The starting design is a 76-residue helical minibinder that lays its first and third helices across the β-strands of its target, an HMA domain-containing protein from Calidithermus.

Target sequence: MSALSRIKRIIVTLSGPNLKAAQLERLRAELEALPGVIGAFISAQTEMAHVVFDSERIKWAQIQKRLEEAGLEVKTLGLGGEHLDPLRAQGA

Starting design: SKKEKEVRKLIRNLVKKLNSLDSPEEKKKAIATYLKKIKKIAEGDEEAEKILIEFLRNFAEFDPEYAEVIKAFLSQ

The predicted pose of the binder on its target:
């Protein structure tokens, strides 16, 4: 099936106040509980979050808001907006 | 440690590189190149090695397109 084009993978760096491993694990589980989130990892070791989601069920902004509400500053690792959405890259 | 910071920096640079590439073949080459360098730097530093392993596990789980390259790297 071609449903993989809906599936977005975003990797961001995290900074801001210290969150302990247990707090990050609870946040990870909360993200995975959101409808549309397929998988999430948050790691203090890498200072990164990896999120896989169905872009037709949830928007990155909703996921980012949850991370920011937990006290994390989120920085996308990429070039302009084109890289945050692989479907937009086909417009070249 | 300094090794930990260097490994994190290289991982960030790899992710930025992957986001700038459109070709799966170029992405696979970048992964292999960066991981070889990162492994050499992390060698002998337990915390730096943990950072690399954690990244590889997360990346392979979230990006099946590259899982084979990563698994080959981990199995050496």
């Amino acid at each position: 099936m071609s449903a993989l084009s809906r599936i977005k993978r975003i990797i961001v760096t995290l900074s801001g106040p210290n969150l302990k491993a247990a707090q990050l694990e609870r946040l990870r589980a909360e993200l995975e509980a959101l409808p549309g989130v397929i998988g999430a990892f948050i790691s203090a070791q890498t200072e990164m979050a990896h999120v896989v989601f169905d872009s037709e069920r949830i928007k990155w902004a909703q996921i980012q808001k949850r991370l920011e509400e937990a006290g994390l500053e989120v920085k996308t690792l990429g070039l302009g907006g084109e890289h945050l959405d692989p479907l937009r890259a086909q417009g070249a | 440690s300094k090794k930990e910071k260097e490994v994190r920096k290289l991982i960030r640079n790899l992710v930025k590189k992957l986001n700038s590439l459109d070709s799966p073949e170029e992405k696979k080459k970048a992964i292999a190149t960066y991981l070889k360098k990162i492994k050499k730097i992390a060698e002998g530093d337990e915390e730096a090695e943990k950072i690399l392993i954690e990244f590889l596990r997360n990346f392979a789980e979230f990006d099946p397109e590259y899982a084979e390259v990563i698994k080959a790297f981990l199995s050496q």

All structures and binding outcomes here are computed, not measured.

On binder helix 1, R8 and N19 hydrogen-bond to the target's backbone at Q45 and L77, and the residues between them cover target I11, T13, M48 and L77. Helix 3 runs from I51, beside target Q45 and T46, to F62, among target F41, H50 and V52. Each design below makes replacements in the binder and is compared with the baseline, the best design so far.

Is R12S tolerated without loss of affinity?

Prediction: No, modelled affinity drops. R12 lies against target T13 and L77, and the serine design has no reliable placement. Serine is probably too short to cover the surface that arginine's long stem reaches.

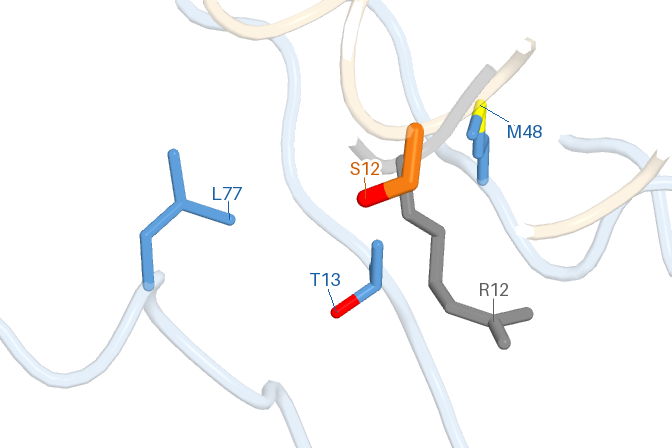
R12S near target T13, M48 and L77, with the old side chain gray, the new one orange and target residues blue. Each close-up shows one of several predicted models, with close polar atoms joined by dashes; the text counts only contacts that most of the models share.

Would R8T hurt how this binder sticks to the target?

Prediction: Yes, it's predicted to hurt. R8 bonds to the backbone of target Q45 and rests on target E47. With threonine the pose is uncertain, plausibly because a short, branched side chain cannot span that gap.

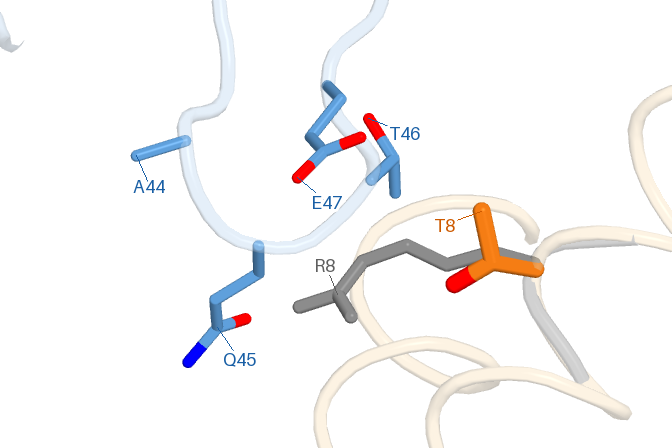
R8T laid onto the baseline pose, beside target A44, Q45, T46 and E47.

What does I51L do to binding?

Prediction: It weakens computed binding. I51 sits against target Q45 and T46. Leucine is equally large and greasy but branches differently, so shape may matter here, though the new pose is too doubtful to show how.

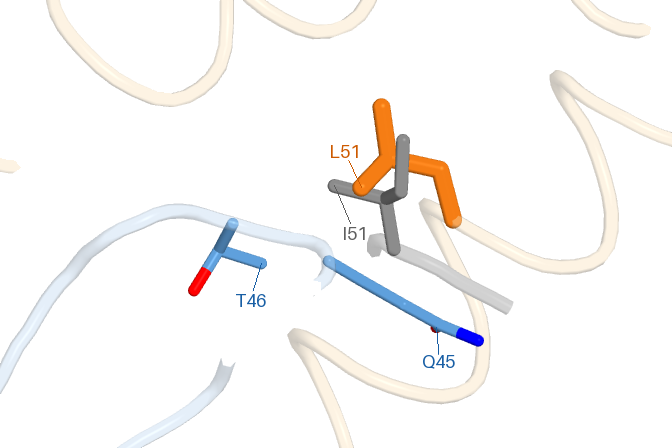
I51L beside target Q45 and T46.

Is V15I + I51L + F55K tolerated without loss of affinity?

Prediction: No, affinity is expected to fall, and no clear pose emerges. In the baseline, V15 touches target I11 and L77, and F55 leans on target M48. A charge beside that methionine could be costly, but I51L is already unfavorable alone.

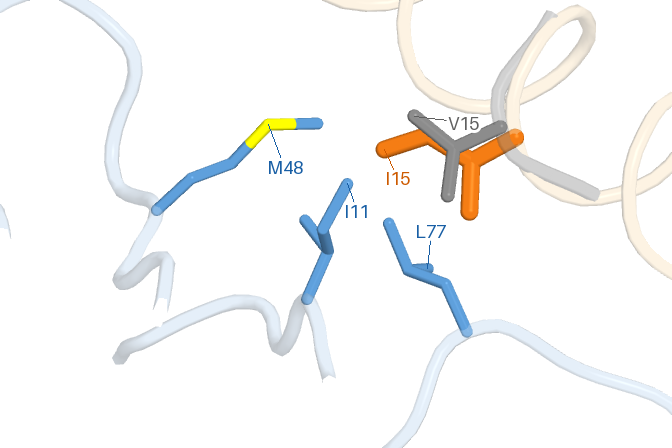
V15I laid onto the baseline pose, with target I11, M48 and L77.

Would L18N + F55H + E61D hurt the binder's grip?

Prediction: Yes, it should hurt, and the placement becomes unreliable. L18 has no lasting target contact, while F55 meets target M48 and E61 meets target F41. Smaller or more polar side chains may cover these hydrophobic spots poorly, although the three effects cannot be separated.

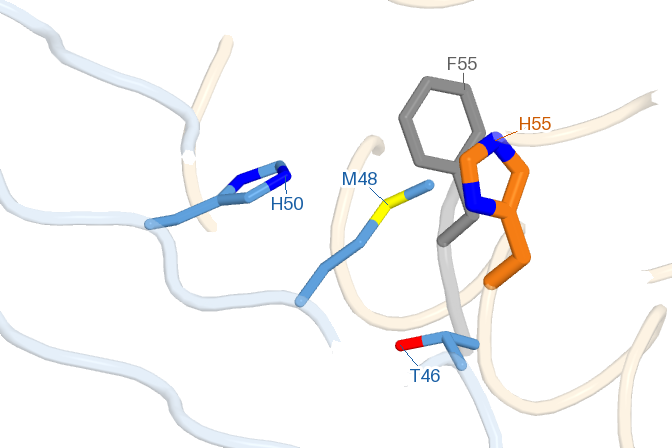
F55H with target T46, M48 and H50.

What does R8L + E61D + F62L do to binding?

Prediction: It weakens modelled binding and leaves the pose unresolved. Leucine cannot make R8's hydrogen bond to target Q45, and the other replacements shrink two side chains lying on target F41. Any of these might contribute.

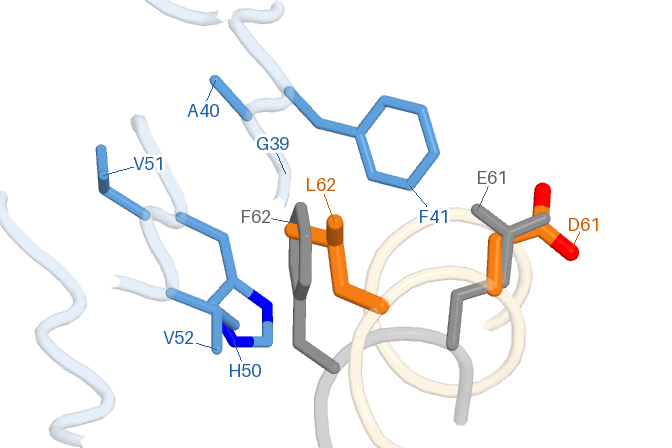
F62L and E61D with target G39, A40, F41, H50, V51 and V52.

Is R8H tolerated without loss of affinity?

Prediction: No, predicted affinity falls, with no dependable pose. Histidine can form hydrogen bonds, but it is shorter than arginine and mostly uncharged. Reach and charge may both count near target Q45 and E47.

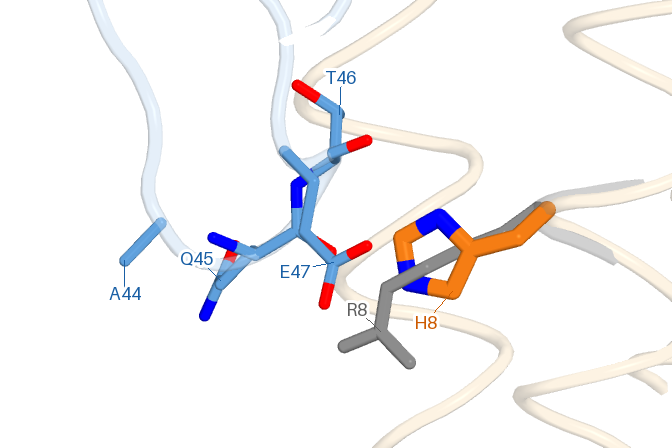
R8H laid onto the baseline pose, near target A44, Q45, T46 and E47.

Would S20M hurt how the binder sticks?

Prediction: No, likely no real effect. S20 has no consistent target contact to lose, and the methionine design's pose is too uncertain to reveal a new one. The starting design remains the baseline.

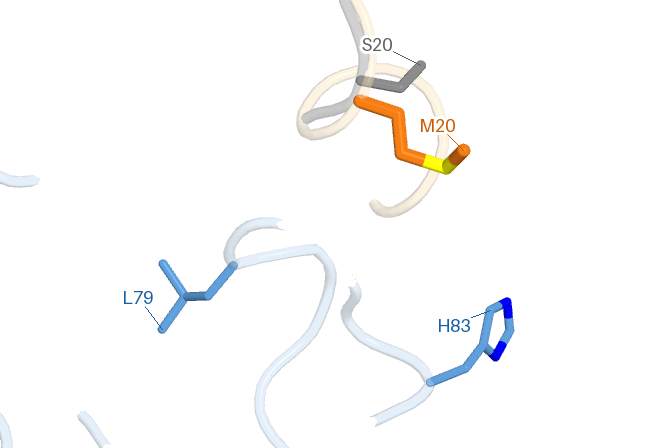
S20M with target L79 and H83.

What does D22S + N58H + D63Y do to binding?

Prediction: It greatly strengthens computed binding, and all three replacements enter the baseline. D63 only grazes target R9, whereas Y63 hydrogen-bonds to that residue's backbone and lies against target R9 and I11. Binder E65 also gains a salt bridge to target R9. H58 keeps asparagine's contact with target F41, and position 22 stays off the interface. Tyrosine, with a ring for packing and a hydroxyl for bonding, offers a plausible explanation, but no design isolates it.

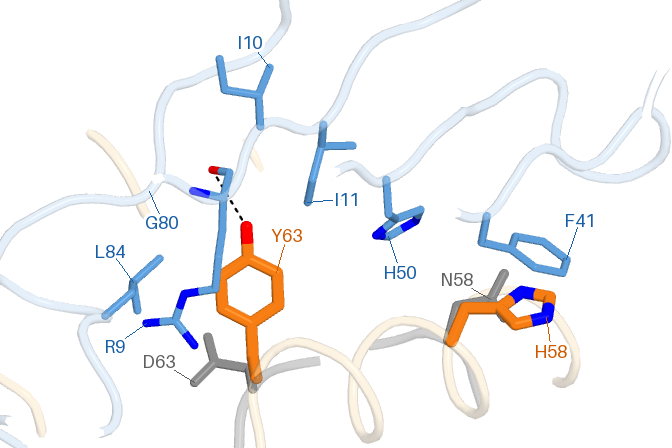
D63Y and N58H near target R9, I11, F41 and H50, with the old binder laid onto the new pose.

Is E65K tolerated without loss of affinity?

Prediction: No, expected affinity declines. E65, on helix 4, pairs with target R9, while lysine finds no steady partner. Putting a positive charge near that arginine probably trades attraction for repulsion.

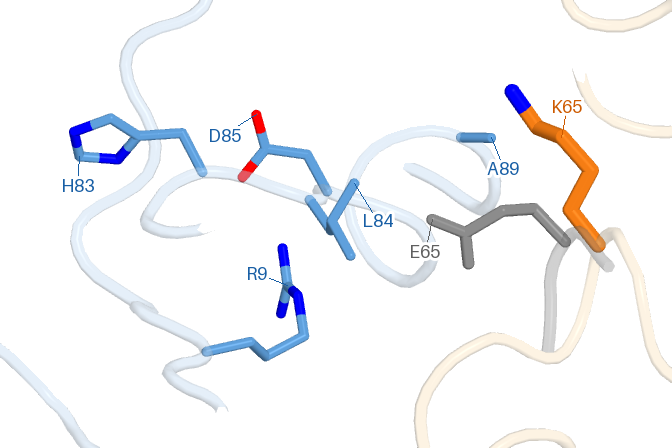
E65K with target R9, H83, L84, D85 and A89.

Would R8K + V15L + Y66F hurt the binder's hold?

Prediction: Yes, it's predicted to hurt badly, leaving no trustworthy pose. In this baseline R8 also forms a salt bridge with target E47. Lysine keeps the charge but not arginine's hydrogen-bonding geometry, and leucine may crowd V15's place against target I11 and L77. Y66 has no regular target contact, and the blame cannot be divided.

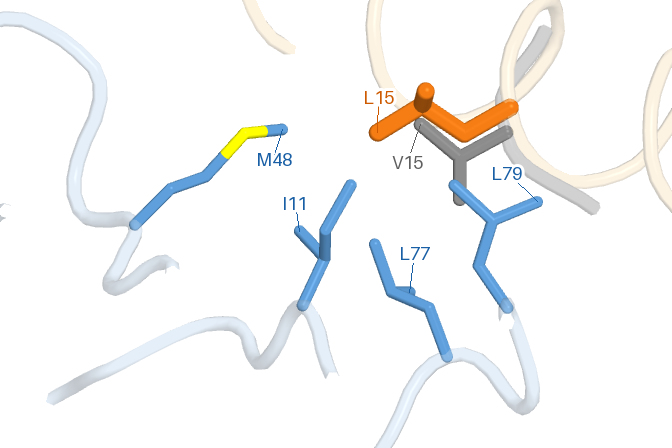
V15L with target I11, M48, L77 and L79.

What does I11W do to binding?

Prediction: It sharply weakens modelled binding. Binder I11 nestles against target M48, which tryptophan hardly touches. Binder R8 loses its salt bridge, N19 loses its bond to target L77, and F55 trades target H50 for T46. The bulky ring seems to unseat the surrounding interface.

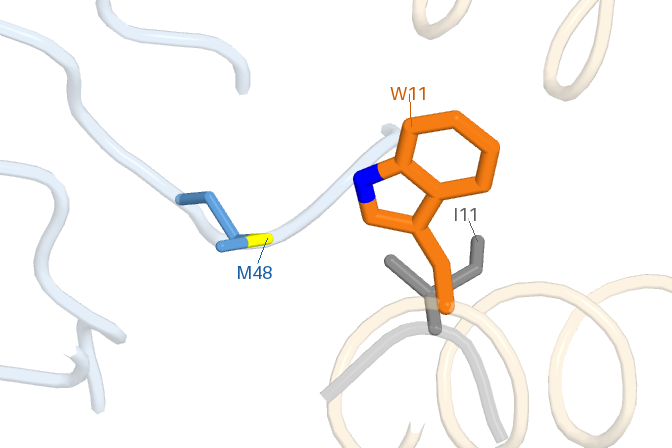
Binder I11W beside target M48.

Is F62T tolerated without loss of affinity?

Prediction: Yes, predicted affinity even improves, and F62T joins the baseline. Threonine gives up the ring's contacts with target G39, A40 and F41, but keeps target H50, V52 and the backbone hydrogen bond to target R9. It also rests against R9 and adds a hydrogen bond to H50. That polar pairing may explain the gain, which comes despite the loss of binder E65's salt bridge.

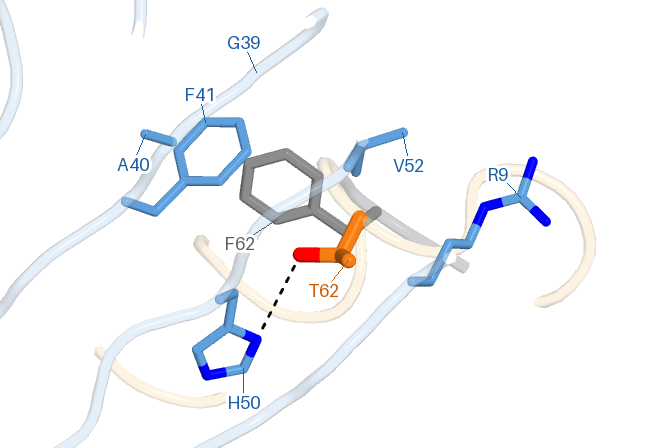
F62T with target R9, G39, A40, F41, H50 and V52.

Would R8Q hurt how the binder sticks?

Prediction: Yes, a large loss is expected, and the binder cannot be placed with confidence. Glutamine could in principle bond to the backbone of target Q45, but it cannot form R8's salt bridge with target E47, which may be the problem.

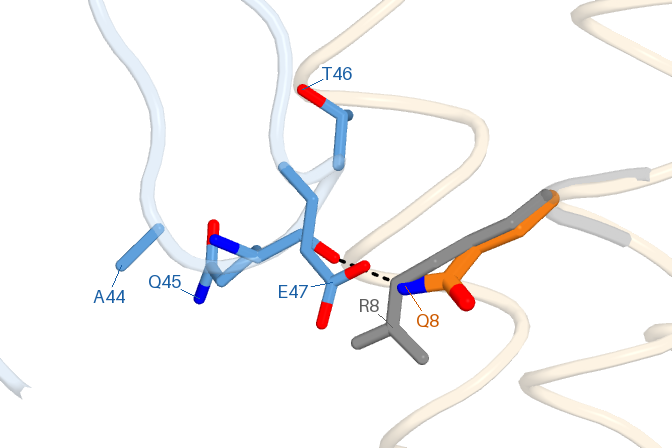
R8Q with target A44, Q45, T46 and E47.

What does E47M + E54G + E65N do to binding?

Prediction: It greatly weakens computed binding, with no settled pose. Binder E47 only brushes target Q45, and E65 now lacks a steady partner, but E54 hydrogen-bonds to target S43 and touches target T46. Glycine removes that side chain and tends to destabilize helices, making E54G a likely but unproven cause.

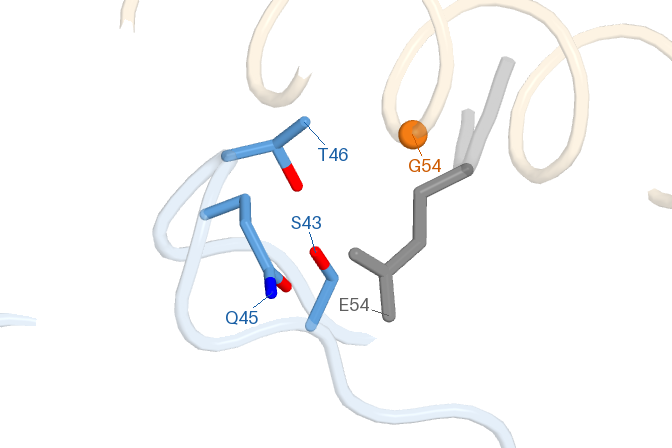
E54G with target S43, Q45 and T46.

Is V15F + E61I + Y63W tolerated without loss of affinity?

Prediction: No, modelled affinity drops. F15 still meets target I11 and L77, and I61 still meets target F41. W63 spreads onto target L79 and G80 but loses tyrosine's hydrogen bond to target R9. Binder N19 and F59 also slip off target G78 and H50, respectively. The added bulk apparently fails to repay these losses.

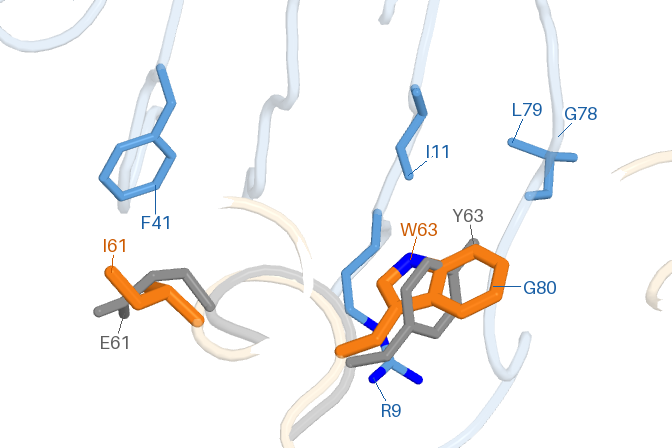
Y63W and E61I near target R9, I11, F41, L79 and G80, with the old binder laid onto the new pose.

Would P24L hurt the binder's grip?

Prediction: No, it's expected to help, actually, and it is carried forward. Neither proline nor leucine at this helix 2 position makes steady contact with the target. The pose shifts, however, so that N19 bonds to the backbone of target G80 and Y63 touches the same glycine. The benefit looks indirect, and the contacts don't explain the shift.

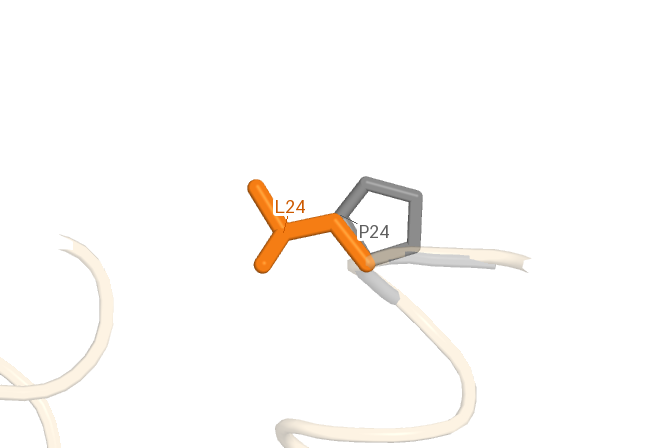
P24L with the old binder laid onto the new pose and no target residue close enough to draw.

What does V15L + H58F + F59T do to binding?

Prediction: It severely weakens predicted binding, and the pose becomes uncertain. In the baseline, H58 contacts target F41 and H50, and F59 spans target I11 and H50. Threonine may leave a hollow there, though H58F or crowding from V15L could also be responsible.

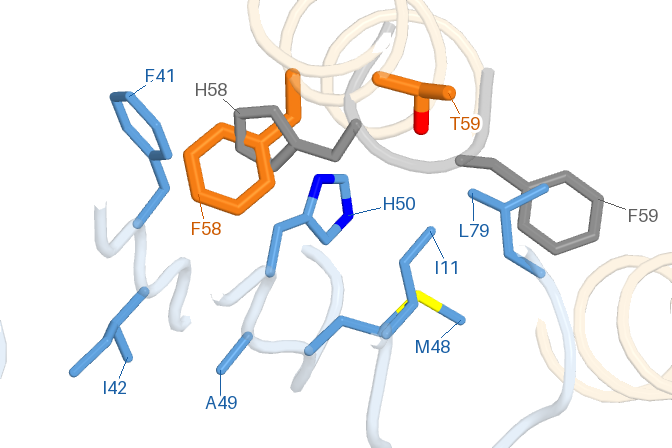
H58F and F59T with nearby target residues, including I11, F41, M48 and H50.

The best design overall is D22S + P24L + N58H + F62T + D63Y. Its interface is modelled with confidence, and it is predicted to bind far better than the start.

Final sequence: SKKEKEVRKLIRNLVKKLNSLSSLEEKKKAIATYLKKIKKIAEGDEEAEKILIEFLRHFAETYPEYAEVIKAFLSQ

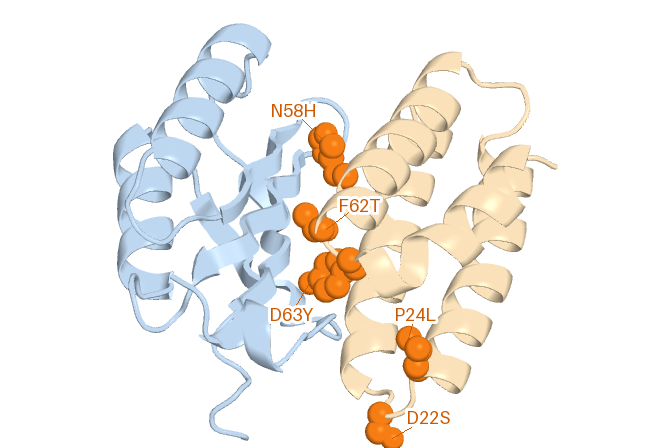
The final complex, with the target pale blue, the binder pale orange and side chains that differ from the start as orange spheres.

On binder helix 1, the predictions favor arginine at position 8, reaching target Q45 and E47, and asparagine at 19, bonding to the backbone of target L77, L79 and G80. Between them, compact hydrophobic I11 and V15 and the long stem of R12 cover the target's M48, I11 and L77.

Along binder helix 3, they favor isoleucine at 51 and a small hydrogen-bonding threonine at 62, facing target H50. The best design also has E54 bonding to target S43, rings at 55, 58 and 59 lying on the strands, and Y63 in the following loop bonding to target R9, though the evidence for these comes from combined replacements. Away from the interface, leucine is preferred to proline at 24.

The predictions argue against replacing R8, shortening R12, putting a bulky ring at binder position 11 or placing a positive charge at 65. Less certainly, they also discourage enlarging V15, putting glycine at 54 and making F55 or F59 polar.